The binder, a nanobody, covers a patch of the Allobranchiibius PhnB protein made of β-strands, a helix and nearby loops. Methionines and aromatic side chains make up much of this surface, with polar and charged residues among them. All structures and binding outcomes here are computed, and none of these nanobodies has been made or assayed.

Target sequence: MAISLNPYLNFKGRAREAMTFYASVLGGTPDLVTFAQFKMPVPAGEEENIMHGYLRTEKGLELMGADVPSTMQMNPVGGMTISLSGEADDDDELTAYWKGLSEGAKIDMPLEKAPWGAKFGQLTDKFGVPWLVNIQLEQPGS

Starting nanobody: QVQLVESGGGLVQAGGSLRLSCAASGSSERFFIEGWYRQAPGKQRELVAAIHILGEIFYADSVKGRFTLSRDNAKNTVYLQMNSLKPEDTAVYYCNVYRLKNYWGQGTQVTVSS

Modelled complex:
């Protein structure tokens, strides 16, 4: 069994909307399954929430997400940001991701050239998920 | 192709125990959800127990405290320990695993006599 590492995003009823949005920005089609499809016992009104959501884009980006049942504790998480990083050849693609993620977002730092030779930006998306984009435009020693 | 091999079913008297096994092969990636369902004659297939890839386990109310689901990652196998069996547990038990689509075992008969 191979080890994997990817973000797992927790929501309270918004996972379908969120994962569909991320697919529209990053590409791919999210695989979404509900508690009802698996006949899982959850509180009334939560049966159509997302038990597991998975997105893998053609470029190999991976996200998972789910709606935490109200009977389970949802840990608050701070100090984490999802990073999308690349180099000059990735500028158009990463800028497009930034533009898509910006829809309805709070822009914490606009995507602009920074003194260290990169385009850098930070936002909090409309689901409360923090992202950064870093595009290294200058190679060290060039 | 994913292949599921179920074992451990049979006939047992009320109050007895059985251990079901489901060994999966033919997948290089982890399943998101794995578990057991059962179907008695004339009834709809119902959840018995399932485990999410993050380790969360869900049980049907009718089996809580009597059945225990566990997973052996090295063997890619899920187990259902069924204790304090009752005649109403009589059913065909189906292994289920899910990644992008559902895969089902052939079913194993569990019969609990009074």

Residues are numbered sequentially along each chain, not by an antibody scheme. Each design is made from the current lead, initially the starting nanobody, and compared with it. Substitutions carry forward only when a design becomes the lead.

## Design 1: Y59F, Y98P, R99S

Binder Y98, in CDR3, hydrogen-bonds to target D31 and rests against target V33 and F38. Y59 in CDR2 and R99 in CDR3 only graze target P41 and Y54, respectively. With all three replaced, the design is a much poorer predicted binder. No reliable bound structure emerges. Proline may remove useful ring packing and distort CDR3, but its effect cannot be separated from the others.

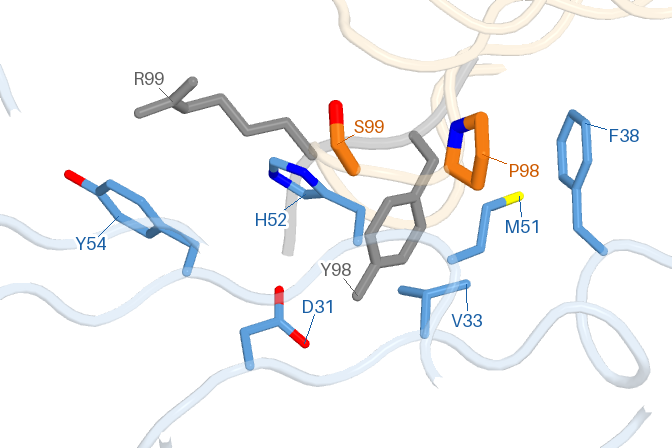
Y98P and R99S near target D31, V33, F38 and Y54, with old side chains in gray, new ones in orange and target residues in blue. Throughout, dashed lines are the polar contacts of just the one model drawn; only those that persist from model to model count as bonds in the text.

## Design 2: E56R

In CDR2, binder E56 lies against target M72. Arginine here gives a better predicted binder, which becomes the current lead. R56 keeps the M72 contact, reaches target V68 and hydrogen-bonds to target N10. Its long stem and hydrogen-donating tip probably suit this mix of nonpolar and polar neighbors. Elsewhere, binder S28 replaces R30 against target M1.

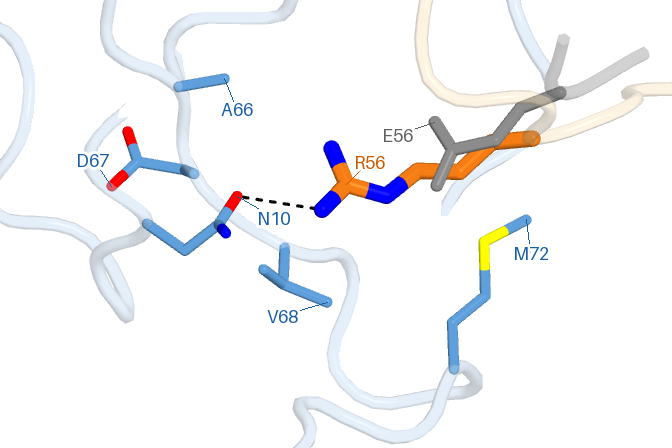
E56R with target N10, V68 and M72.

## Design 3: I33R

Binder I33, in CDR1, sits against target F38 and M51. The arginine variant is a far poorer predicted binder. It cannot be placed on the target with confidence, plausibly because a long, charged side chain fits badly beside these hydrophobic residues.

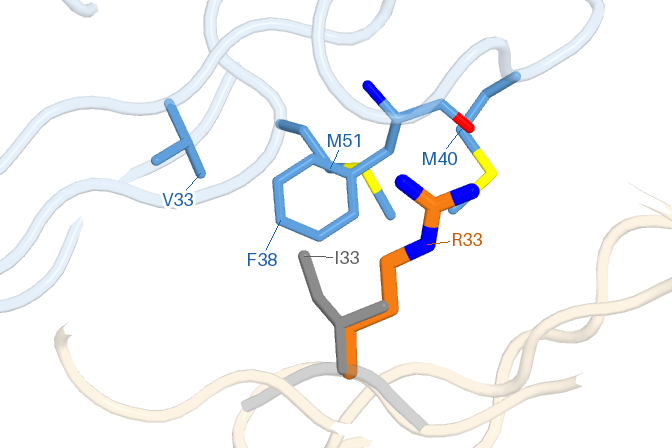
I33R laid onto the earlier design's pose, with target V33, F38, M40 and M51.

## Design 4: S28T, I33S, Y98R

In the current lead, CDR1 residue S28 touches target M1, while binder I33 and Y98 both meet target F38, among other partners. Together these substitutions make a much poorer predicted binder. The binding mode is too uncertain to read contacts from. Putting serine and arginine beside the F38 ring may be the problem, though no single substitution can be blamed.

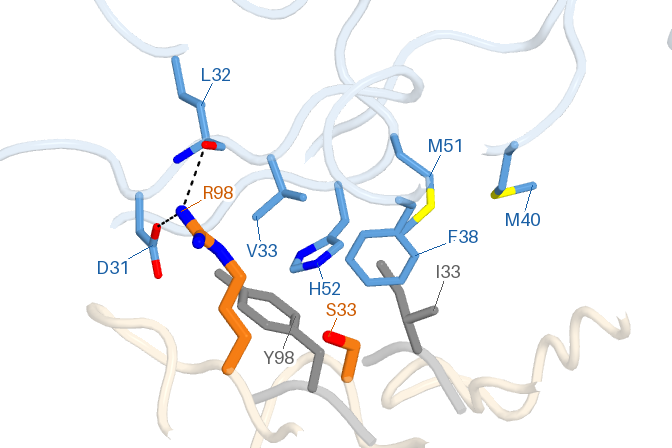
Y98R and I33S with target D31, V33, F38 and M51.

## Design 5: S28N, F32Q, I57W

Binder F32, in CDR1, covers target H52, Y54 and M64. Binder S28 contacts target M1, and I57 in CDR2 brushes target M72. The result is a far poorer predicted binder. Q32 retains only target H52, N28 hardly reaches M1, and W57 gains nothing from its size. Lost aromatic packing at position 32 is a plausible cause, but is not tested alone.

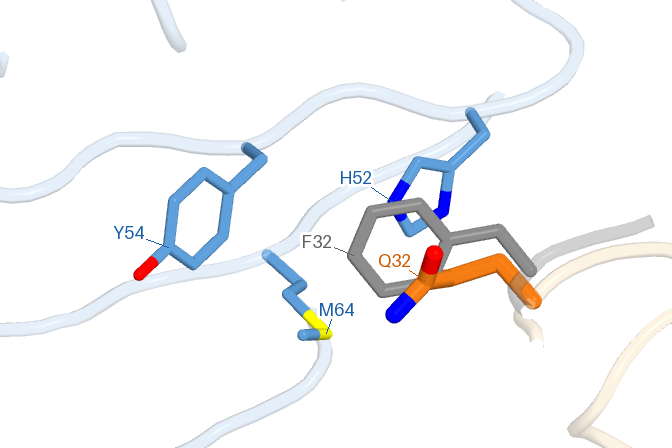
F32Q with target H52, Y54 and M64.

## Design 6: A50M

The methyl group of binder A50, in CDR2, touches target M40. With methionine, the nanobody is a poorer predicted binder. M50 adds contact with target M51, but binder R45 loses its backbone hydrogen bond to target K39, and binder H52 loses its bond to the target M51 backbone. The extra bulk seems to nudge neighboring contacts out of place.

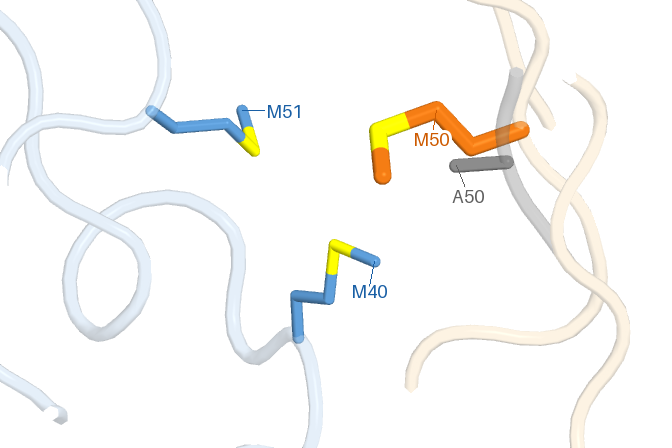
A50M with target M40 and M51.

## Design 7: L54E

Binder L54, in CDR2, leans on the ring of target Y8. Glutamate yields a better predicted binder and is carried forward. E54 still lies against Y8 and now hydrogen-bonds to target N10, while binder R56 gives up its own bond to N10. A side chain with a carbon stem and a polar end appears to serve both target residues at once.

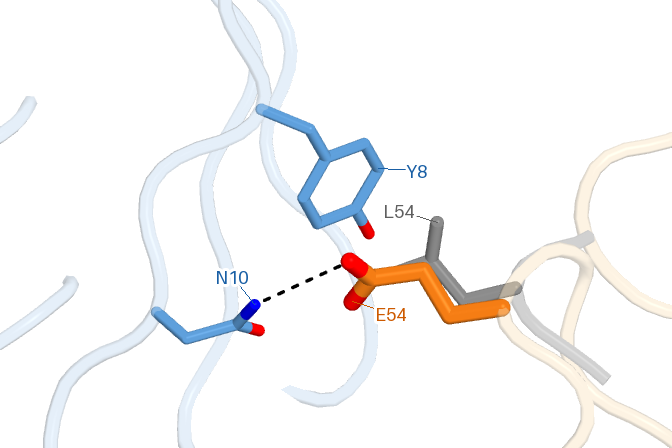
L54E with target Y8 and N10.

## Design 8: S28T, E54Q, L100G

Binder S28 touches target M1, E54 engages target Y8 and N10, and L100 in CDR3 rests on target Y54. This combination is a better predicted binder and takes over as the current lead. Q54 preserves the Y8 packing and N10 hydrogen bond, so neither requires a negative charge. T28 only skims M1, G100 has no lasting contact, and binder Y98 loses its hydrogen bond to target D31. The contacts do not explain the gain or show which substitution supplies it.

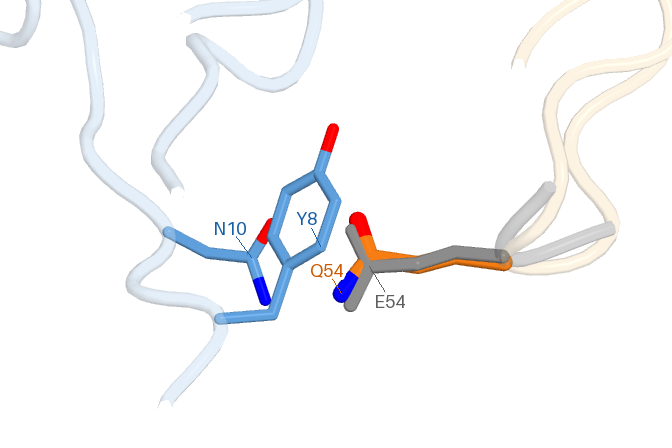
E54Q with target Y8 and N10.

## Design 9: R56I

Binder R56 now stretches across target V68 and M72. Isoleucine in its place makes a much poorer predicted binder. I56 keeps only M72, and binder L47 and F58 lose contact with target P41 and P69, respectively. Hydrogen bonds return elsewhere, including binder Y98 to target D31, without compensating. The short, branched side chain probably lacks the necessary reach.

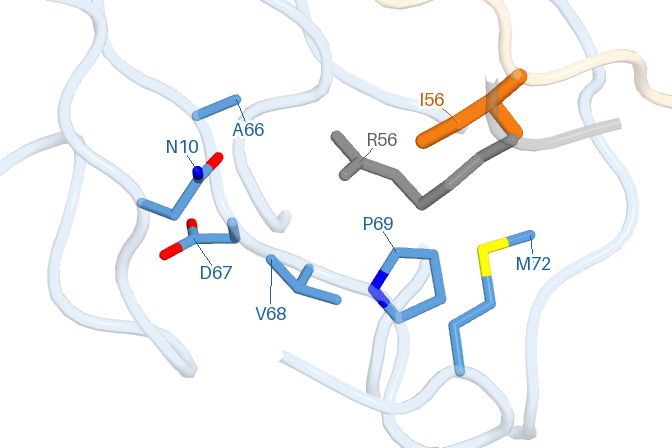
R56I with target N10, V68, P69 and M72.

## Design 10: R56K

Lysine replaces the same binder arginine beside target V68 and M72, conserving the positive charge. This design is a poorer predicted binder, though the drop is smaller than with isoleucine. K56 touches M72 but misses V68. Charge alone therefore seems insufficient, and arginine's length and flat guanidinium group may matter.

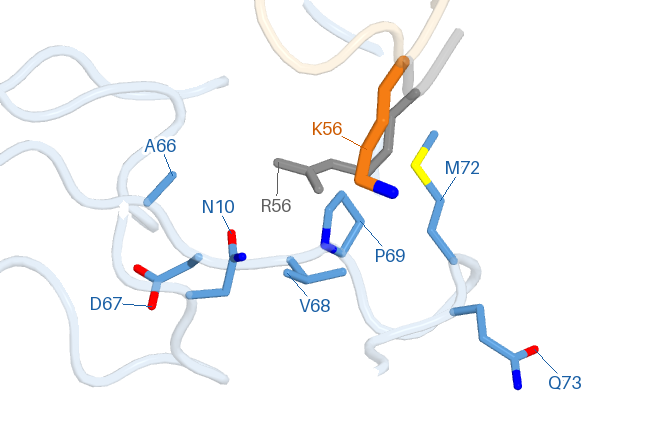
R56K with target N10, V68, P69 and M72.

## Design 11: S27N, I53V, F58V

Binder F58, in CDR2, nestles among target F35, M40, M51, P69 and M72. I53, also in CDR2, grazes target Y8, and S27 in CDR1 has no consistent partner. The triple variant is a far poorer predicted binder. V58 reaches only target M40 and P41, and binder R56 slips off target V68. V53 stays marginal and N27 remains unengaged. Losing the large ring is the likeliest explanation, although the other substitutions may contribute.

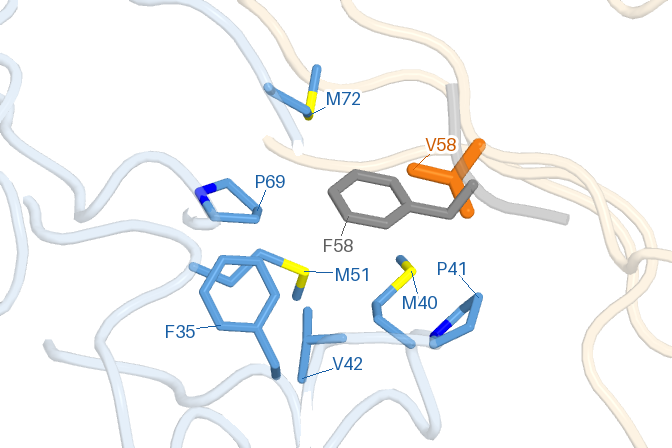
F58V with target F35, M40, P41, M51, P69 and M72.

## Design 12: A50S

Serine adds a hydroxyl to binder A50, which adjoins target M40. A poorer predicted binder results. S50 still touches M40, so lost contacts do not account for this. One possibility is the cost of burying a hydroxyl that finds no hydrogen-bond partner on the target.

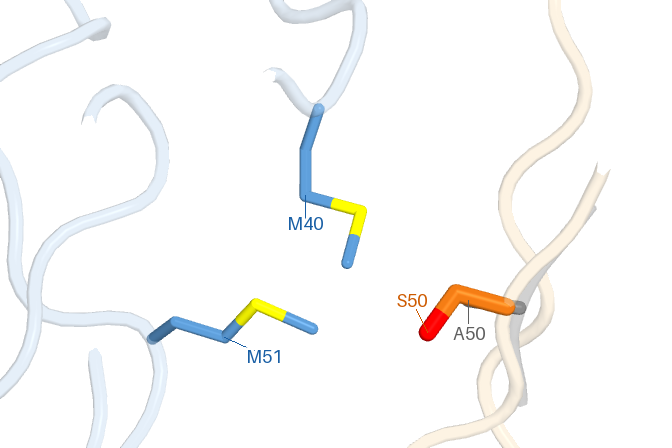
A50S with target M40 and M51.

## Design 13: E29D, R56S, I57G

Binder E29, in CDR1, contacts target M1, R56 spans target V68 and M72, and I57 just reaches M72. Shortening all three produces a much poorer predicted binder. D29 only brushes target M1 and A2, S56 keeps M72 alone, and G57 has no stable contact. Losing V68 echoes the isoleucine and lysine results at position 56, but glycine could also loosen CDR2.

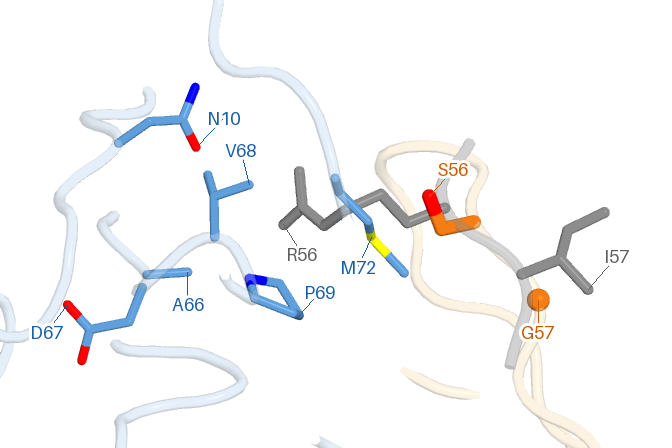
R56S and I57G with target V68, P69 and M72.

## Design 14: I53Q

Binder I53 makes only a glancing contact with target Y8. With glutamine there, the design is a far poorer predicted binder. Q53 lightly touches target H52 and M64, binder L47 leaves target P41, and other contacts appear elsewhere. These shifts do not explain so large a drop. Isoleucine may help hold CDR2 in shape.

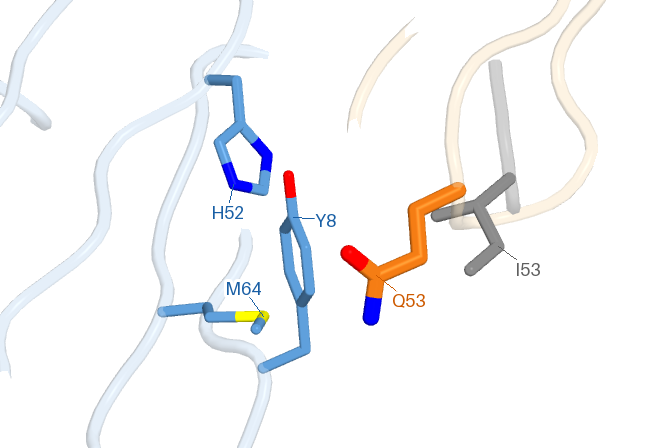
I53Q with target Y8, H52 and M64.

## Design 15: I33V, Y59N, Y98K

Binder I33 meets target F38 and M51, Y98 lies on target V33 and F38, and Y59 skims target P41. Changing them together gives a much poorer predicted binder. The complex has no dependable arrangement. Every design that replaces Y98 behaves this way, suggesting that its ring matters, although each carries other substitutions.

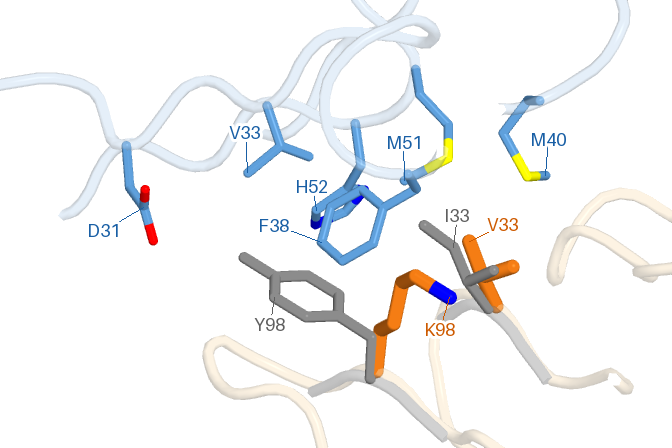
Y98K and I33V with target V33, F38 and M51.

## Design 16: I33A

Alanine trims binder I33, still against target F38 and M51, to a methyl group. The variant is a better predicted binder and becomes the current lead. A33 keeps M51 but releases F38, while binder A50 and F58 lose contact with target M40 and M51, respectively. These losses do not explain the improvement. A smaller residue may relieve crowding, which would also fit the result with arginine.

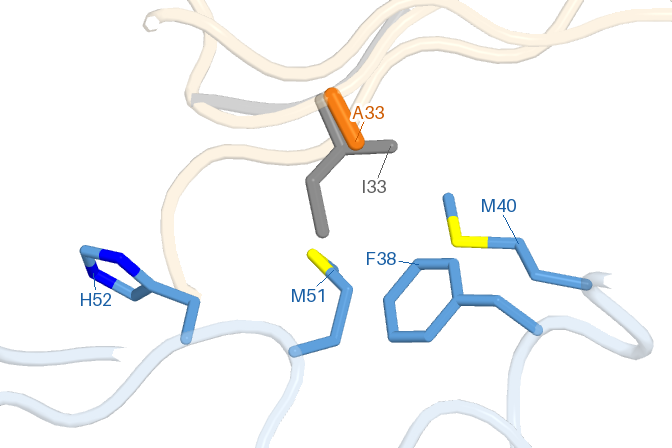
I33A with target F38, M40 and M51.

## The overall best design

Design 16 is the best overall and a far better predicted binder than the start, with a confidently modelled interface. It carries S28T, I33A, L54Q, E56R and L100G.

Final sequence: QVQLVESGGGLVQAGGSLRLSCAASGSTERFFAEGWYRQAPGKQRELVAAIHIQGRIFYADSVKGRFTLSRDNAKNTVYLQMNSLKPEDTAVYYCNVYRGKNYWGQGTQVTVSS

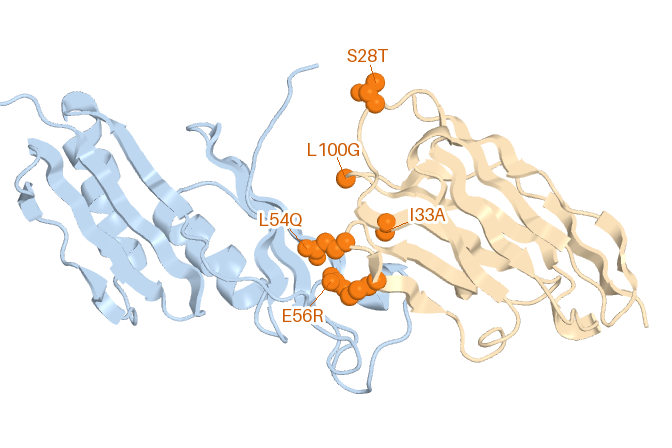
The final complex, with the target in pale blue, the binder in pale orange and side chains that differ from the start as orange spheres.

## What this target wants from a binder

The predictions favor aromatic rings over the target's hydrophobic patches: binder F58 against target F35, M40, P69 and M72, binder F32 against target H52 and M64, and binder Y98 against target V33 and F38. The evidence for each comes from combined substitutions. Binder Y37, R45 and L47 in the framework hold the target's F38 to M40 stretch, and binder H52 hydrogen-bonds to target Y8 and the M51 backbone, though none of these is varied.

Among the residues tried, the predictions prefer arginine at binder position 56, reaching target V68 and M72, and glutamine or glutamate at 54, bridging target Y8 and N10. They favor alanine at 33 and 50, and keeping isoleucine at 53 despite its slight contact. They disfavor arginine at 33, added bulk or a hydroxyl at 50, shortening R56, and removing the interface rings.